Designing a nanobody against ribosomal protein bS16

The target is small ribosomal subunit protein bS16 from Pseudomonadota: MSLKIRLSRGGKKSQPCYRIVVANSTSPRDGKFIENIGYYHPTLPDTGKRLSLDSERFLYWFKIGARPTDRVARLAHKTSELKAVVSEFFNPQKNKKSKESN

The starting nanobody, numbered sequentially rather than by an antibody scheme: QVQLVESGGGLVRPGGSLRLSCAASGSTSDIYLMGWYRQAPGKQRELVARIFFNGYIKYADSVKGRFTISRDNAKNAVYLQMNSLKPEDTAVYYCNAKSVRDPSAQYWGQGTQVTVSS

Predicted complex (target, then binder):
């Protein structure tokens, strides 16, 4: 049984927004989660309202053993207080475009 | 179980400096953050500074640029260098630690008095 920090889809079909949540890896991707620690609105301008991530809660869960998905690690890597912690999970050379994004 | 012991408080004139120390003992490997809070008479306890296991630091706005928190992992200790002290900094300063082992529990020291007065 392992904990993941992952995106959970919210919002309207034409205006996607994501919650950043801690959840058990065995939970369905749209199922229950343990804690909401932020949001990501990919359609907003990059003016500082696009990403909100509670660094204190991220570090708490990470210390326990929770691990971010690739997408969450990429977002956390943009946050100065989390960059070093997530660097081993972020691989900028990895080709993510082979995934058919749903 | 974590025990915290503060030291370094005292009386100082405005503009002076003090260095607070907090030594942690016990089950310290599970600590994910340590820090300093303060409480002035008749006021709520407030965050002053905290440092996480990964080195991330957060300061209260009122102390930014004047106070510096640091950590010595070998000694399981945190320090608060307080410069340019003001009468408004007068309070009991408490060392605090949070452990992942008991997510509802925090550990507190007994507190050390800091008085800034002419």
């Amino acid at each position: 049984m392992s904990l993941k920090i992952r995106l959970s889809r919210g919002g309207k079909k034409s205006q996607p927004c994501y919650r950043i949540v801690v959840a058990n890896s065995t939970s369905p991707r749209d199922g229950k989660f343990i804690e909401n620690i932020g949001y990501y609105h990919p359609t907003l301008p990059d003016t500082g309202k696009r990403l909100s991530l509670d660094s204190e809660r991220f570090l708490y869960w990470f210390k326990i053993g929770a691990r971010p998905t690739d997408r969450v690690a990429r977002l956390a890597h943009k946050t100065s207080e989390l960059k070093a912690v997530v660097s081993e999970f972020f691989n900028p050379q990895k080709n993510k475009k082979s995934k058919e994004s749903n | 179980q974590v025990q915290l012991v503060e030291s370094g408080g005292g009386l100082v004139r405005p503009g002076g400096s003090l260095r607070l120390s907090c030594a942690a003992s016990g089950s310290t490997s599970d600590i994910y953050l340590m820090g300093w809070y303060r409480q002035a008479p008749g006021k709520q306890r407030e965050l002053v500074a905290r440092i996480f296991f990964n080195g991330y630091i957060k300061y209260a706005d009122s102390v930014k640029g004047r106070f510096t928190i640091s950590r010595d992992n070998a000694k399981n200790a945190v320090y608060l260098q307080m410069n340019s002290l003001k009468p408004e900094d007068t309070a009991v300063y408490y060392c605090n630690a949070k452990s992942v082992r008991d997510p509802s529990a925090q550990y507190w020291g007994q507190g050390t008095q800091v008085t800034v007065s002419s």

All structures here, and all verdicts on whether binding rises, falls or holds, are computed rather than measured.

Trial 1. Problem: The starting binder has no reliably modelled placement, so no contacts can be assigned to its Y32 (CDR1) or Y56 (CDR2). Is predicted binding worse or better with Y32->L and Y56->W? Solution: Far better, and this becomes the baseline. L32 rests against target L59 and Y60, while W56 covers target S55, E56, L59 and E81. Leucine and the broad indole ring plausibly suit this partly nonpolar helical surface, though their contributions cannot be separated.

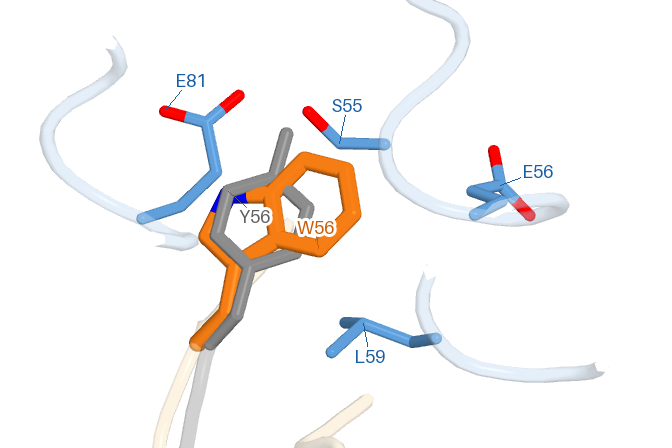
Y56->W beside target S55, E56, L59 and E81, with the old side chain gray, the new one orange and target residues blue. Here and below, any dashes link polar atoms that lie close in one sampled model; only those that persist from model to model count as bonds in the text.

Trial 2. Problem: Binder L32 touches target L59 and Y60, and binder R50 (CDR2) forms a salt bridge with target E56. Would a variant with L32->F and R50->K be expected to outcompete the baseline? Solution: Plausibly not; they look evenly matched, and the baseline stays. F32 meets target Y60 and K63, and K50 keeps the bridge. Preserving nonpolar character at one position and positive charge at the other seems sufficient.

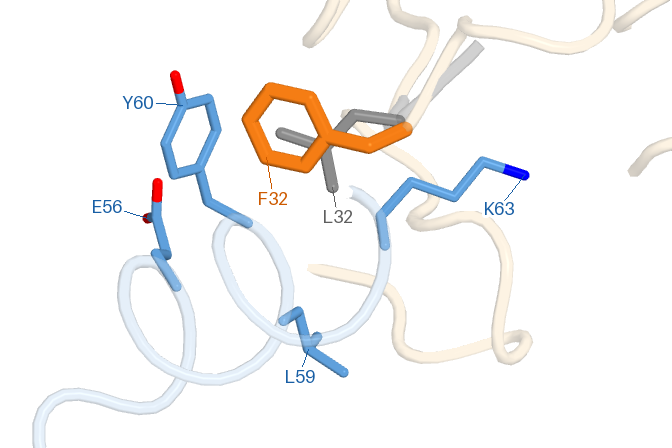
L32->F with target E56, L59, Y60 and K63.

Trial 3. Problem: In CDR3, binder P103 grazes target Y60, and S104 has no steady contact. What happens to predicted binding with P103->W and S104->E? Solution: It improves, and both mutations join the baseline. W103 makes no lasting contact, but E104 pairs with target R57 and leans on Y60. Binder K98 also gains a salt bridge to target E56, while coming near the like-charged R57. The new charge pairs probably explain the gain, although W103 could help by reshaping the loop.

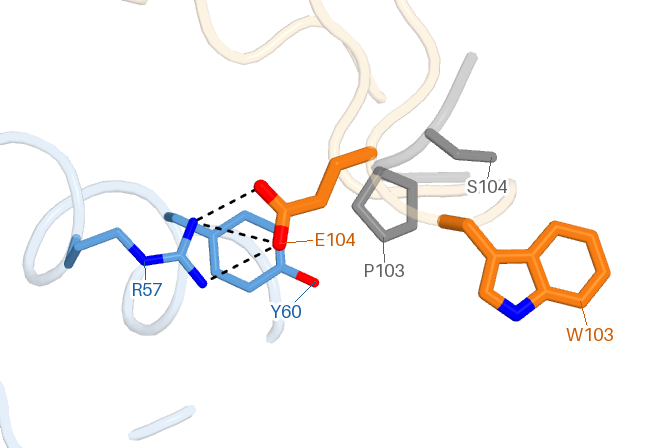
S104->E and P103->W with target R57 and Y60.

Trial 4. Problem: Binder L32 lies against target L59 and Y60, and F53 (CDR2) against target L59 and K63. With L32->E and F53->L, which way does predicted binding move? Solution: Sharply downward, so the baseline stays. The variant cannot be placed with confidence. A carboxylate is probably costly to bury against nonpolar side chains, and leucine offers less surface than the ring it replaces; either could be responsible.

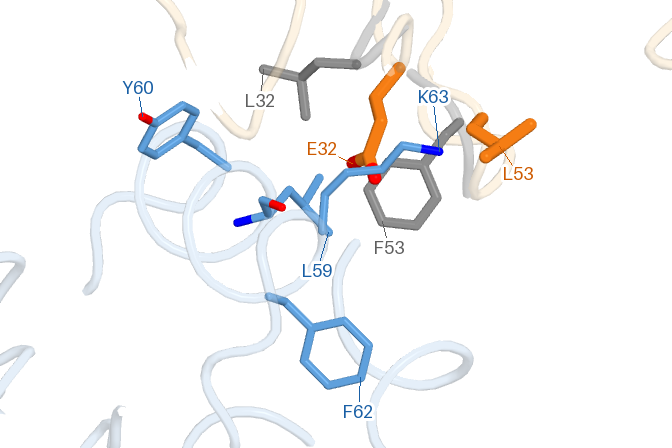
F53->L and L32->E laid onto the baseline pose, with target L59, Y60, F62 and K63.

Trial 5. Problem: Binder D30 (CDR1) brushes target K63, and F52 (CDR2) presses on target E56 and L59. Is a variant with D30->H and F52->L a weaker or stronger partner in the model? Solution: Much weaker, it appears, and it is dropped. No dependable binding arrangement emerges. Because D30 is peripheral, the loss of the flat F52 ring is the likelier cause, though it is not tested alone.

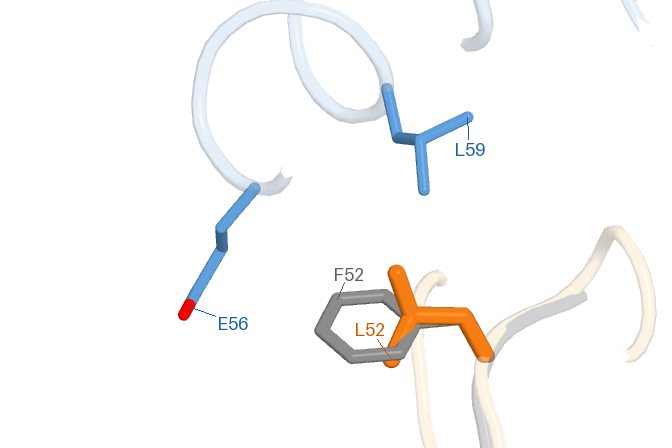
F52->L laid onto the baseline pose, with target E56 and L59.

Trial 6. Problem: Binder D30 only skims target K63, while V100 (CDR3) nestles against target Y60, K63 and I64. Would you expect D30->R and V100->A to help the binder engage the target? Solution: No, they should hinder it greatly, and neither is kept. R30 still skims K63, and A100 retains Y60 and K63 but no longer reaches I64. Alanine may leave a gap, and arginine brings positive charge near a lysine.

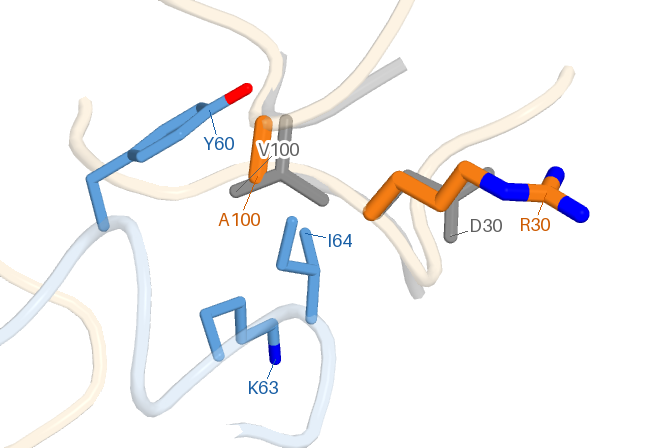
V100->A and D30->R with target Y60, K63 and I64.

Trial 7. Problem: In CDR1, the backbone of binder S29 hydrogen-bonds to target K63, which binder I31 touches lightly. Is predicted binding worse or better with S29->K and I31->S? Solution: Far worse, and the baseline stays. The binder sits differently, with K29 lacking steady contact and S31 hydrogen-bonding to target R67. Isoleucine may have supported the loop's shape, but the contacts do not establish why the binder moves.

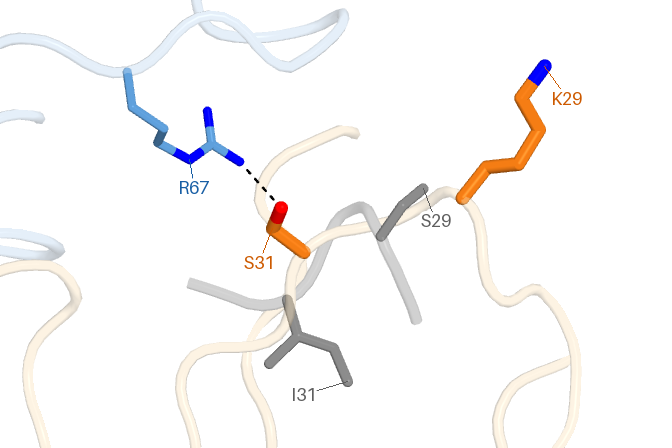
I31->S and S29->K with target R67, the baseline binder laid onto the variant's pose.

Trial 8. Problem: Binder L33 (CDR1) grazes target E56, F53 contacts target L59 and K63, V100 contacts target Y60, K63 and I64, and W103 has no steady partner. Would a variant with L33->Y, F53->Y, V100->T and W103->Y be expected to outcompete the baseline? Solution: Yes, plausibly it would, and all four mutations enter the baseline. Y53 keeps the ring's packing and adds a hydrogen bond to the backbone of target L59. T100, branched like valine, keeps the same neighbours, Y33 still grazes E56, and Y103 remains unengaged. The added bond is an attractive explanation, but no single mutation can be credited.

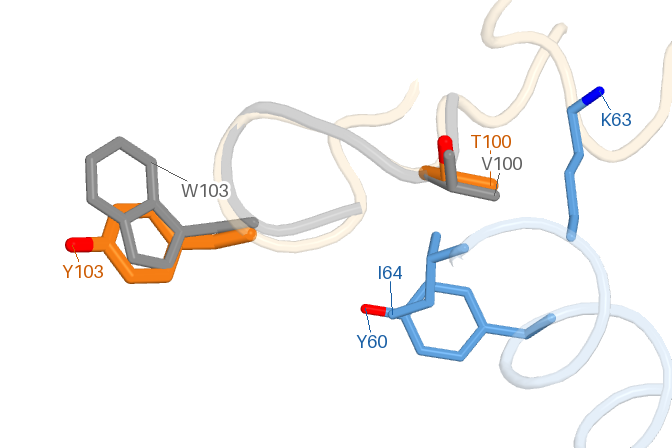
V100->T and W103->Y with target Y60, K63 and I64.

Trial 9. Problem: Binder F52 sits on target E56 and L59, while E104 bridges to target R57 and touches Y60. What happens to predicted binding with F52->K and E104->M? Solution: It deteriorates severely, and the baseline stays. The model finds no convincing placement. Lysine might seem a match for target E56, but it probably covers L59 poorly, and uncharged methionine cannot form the salt bridge to R57.

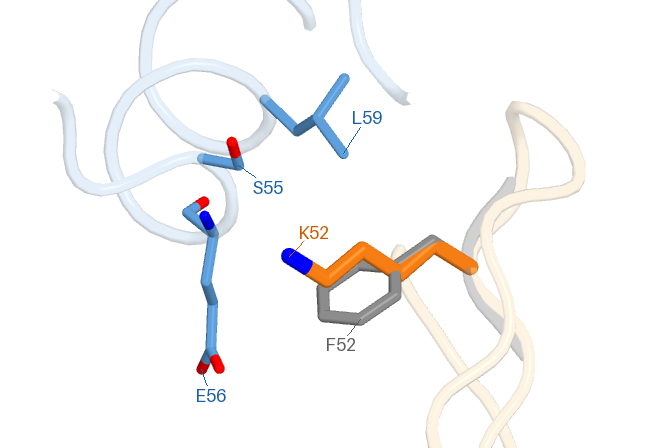
F52->K laid onto the baseline pose, with target S55, E56 and L59.

Trial 10. Problem: Binder F52 contacts target E56 and L59, and Y53 lies against target L59 and K63 while hydrogen-bonding to the L59 backbone. With F52->N and Y53->S, which way does predicted binding move? Solution: Steeply downward, so neither is kept. The binder's position becomes uncertain. Small polar side chains presumably cannot replace the aromatic cover over L59, and serine is probably too short to reproduce tyrosine's hydrogen bond.

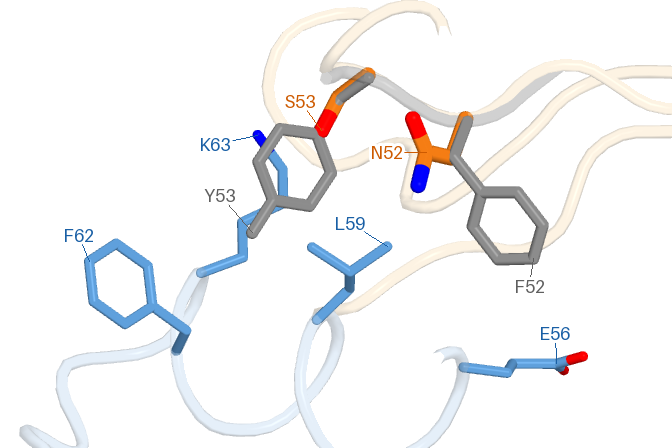
F52->N and Y53->S laid onto the baseline pose, with target E56, L59, F62 and K63.

Trial 11. Problem: Binder F52 rests on target E56 and L59, and T100 fits against target Y60, K63 and I64. Is a variant with F52->L and T100->F a weaker or stronger partner in the model? Solution: Far weaker, it appears, and the baseline stays. No reliable complex is modelled. Phenylalanine may crowd a spot that accommodates valine or threonine, but F52->L also features in trial 5 and could account for the loss itself.

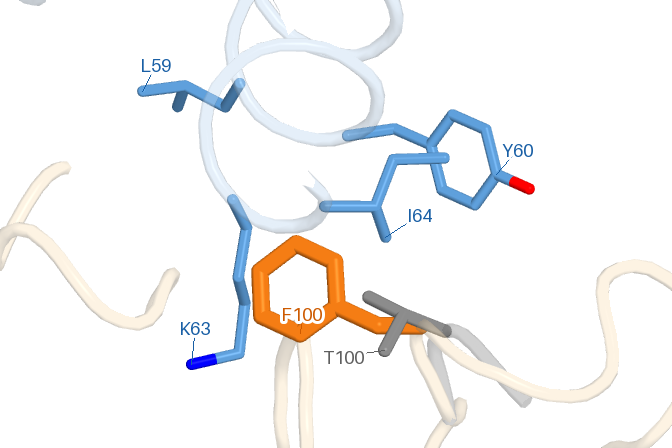
T100->F laid onto the baseline pose, with target L59, Y60, K63 and I64.

Trial 12. Problem: Binder L32 touches target L59 and Y60, and W56 spans target S55, E56, L59 and E81. Would you expect L32->V and W56->L to help the binder engage the target? Solution: No, they should hinder it greatly, and both are dropped. V32 reaches only Y60 and L56 only E81. Binder Y53 gains a hydrogen bond to the backbone of target K63, but binder K98 loses its bridge to target E56. Both smaller side chains lose L59, suggesting that reach matters as well as nonpolar character.

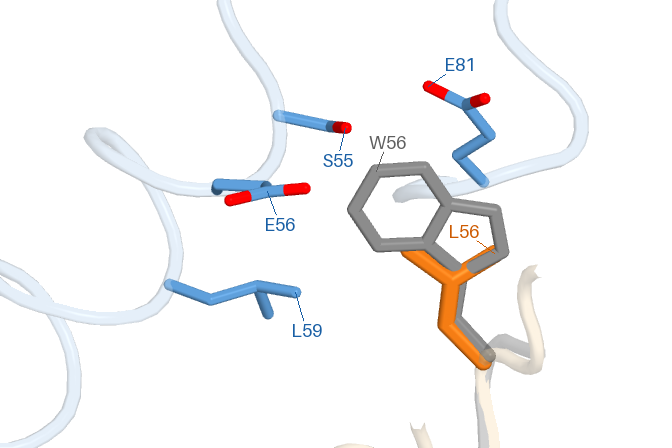
W56->L with target S55, E56, L59 and E81.

Trial 13. Problem: Binder Y33 has a glancing contact with target E56, and F52 lies against target E56 and L59. Is predicted binding worse or better with Y33->E and F52->L? Solution: Much worse, and the baseline stays. The variant has no trustworthy placement. E33 could be repelled by target E56, but this is another large loss involving F52->L, which strengthens the case for the ring.

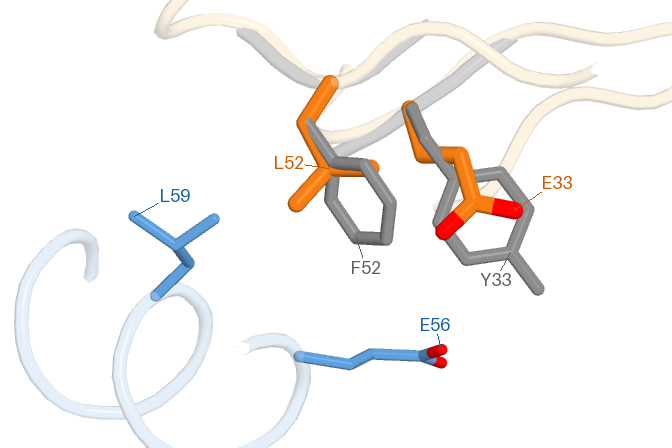
F52->L and Y33->E laid onto the baseline pose, with target E56 and L59.

Trial 14. Problem: Binder Y53 contacts target L59 and K63 and bonds to the L59 backbone, while W56 covers target S55, E56, L59 and E81. Would a variant with Y53->L and W56->K be expected to outcompete the baseline? Solution: No, plausibly it would lose by a wide margin, and it is set aside. The model cannot settle on a position for it. Leucine lacks tyrosine's ring and hydroxyl, and any attraction between lysine and the target's glutamates seems too little to repay the lost aromatic surface.

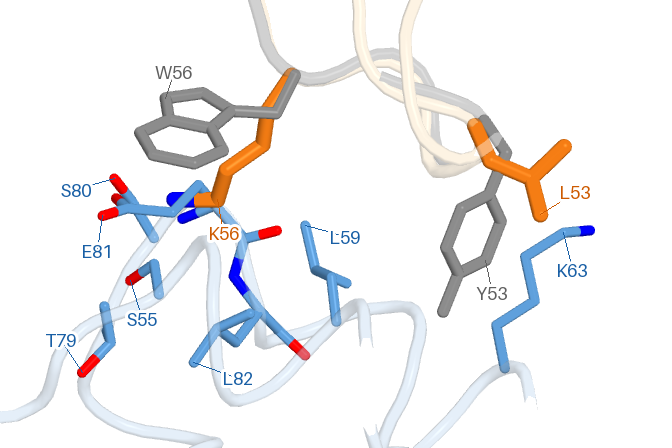
W56->K and Y53->L laid onto the baseline pose, with target S55, L59, K63 and E81 among the residues drawn.

Trial 15. Problem: Binder S29 hydrogen-bonds through its backbone to target K63, and Y33 just brushes target E56. What happens to predicted binding with S29->R and Y33->V? Solution: It probably stays level, and the baseline is retained. R29 keeps the backbone bond, which needs no particular side chain, and V33 gives up a marginal contact. This suggests that positive charge at position 29 does not by itself explain trial 7.

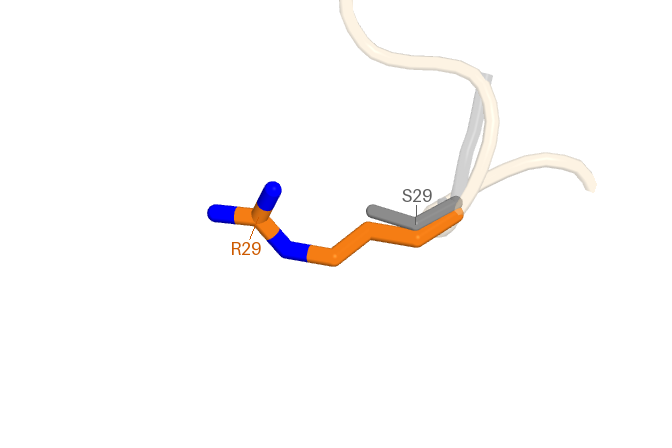
S29->R, with no target residue close enough to be drawn.

Trial 16. Problem: Binder Y53 rests on target L59 and K63 and bonds to the L59 backbone, and W56 spreads over target S55, E56, L59 and E81. With Y53->F and W56->Y, both reversions to the start, which way does predicted binding move? Solution: Far downward, so the baseline stays. F53 touches L59, K63 and target V85 but loses the hydrogen bond, and Y56 retains only E81. Since F53 serves in earlier baselines, losing tryptophan's breadth is probably the larger cost.

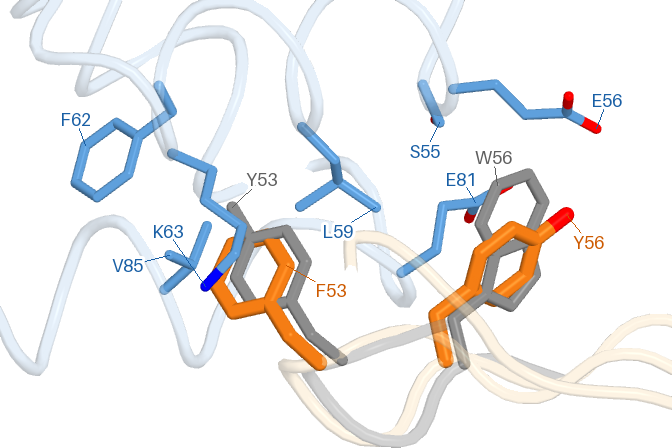
Y53->F and W56->Y with target S55, E56, L59, F62, K63, E81 and V85.

The best design comes from trial 8 and carries Y32->L, L33->Y, F53->Y, Y56->W, V100->T, P103->Y and S104->E. It has a confidently modelled interface and is predicted to bind far better than the start.

Its sequence is: QVQLVESGGGLVRPGGSLRLSCAASGSTSDILYMGWYRQAPGKQRELVARIFYNGWIKYADSVKGRFTISRDNAKNAVYLQMNSLKPEDTAVYYCNAKSTRDYEAQYWGQGTQVTVSS

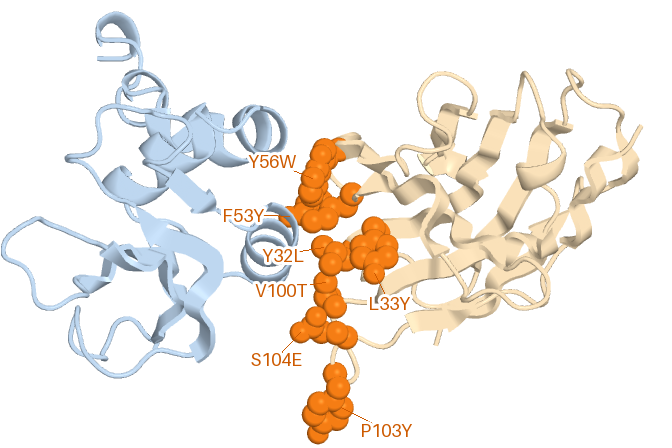
The whole final complex, with the target pale blue, the binder pale orange and side chains that differ from the start as orange spheres.

The predictions favor broad aromatic and nonpolar cover around target L59 and Y60. Binder F52, Y53 and W56 supply the rings, with leucine or phenylalanine at position 32. Binder N54, never varied, touches target L59 and V85 and hydrogen-bonds to the E81 backbone. A compact branched residue, threonine or valine, suits binder position 100 beside target Y60, K63 and I64.

Around this patch, the predictions favor complementary charges: arginine or lysine at binder position 50 and lysine at 98 for target E56, and glutamate at 104 for target R57. Binder positions 29, 33 and 103 appear more permissive.

They disfavor shrinking the rings at binder positions 52, 53 and 56, putting charge at 32, 52 or 56, and making position 100 much smaller or larger. Because every trial combines mutations, these preferences for individual positions remain inferences.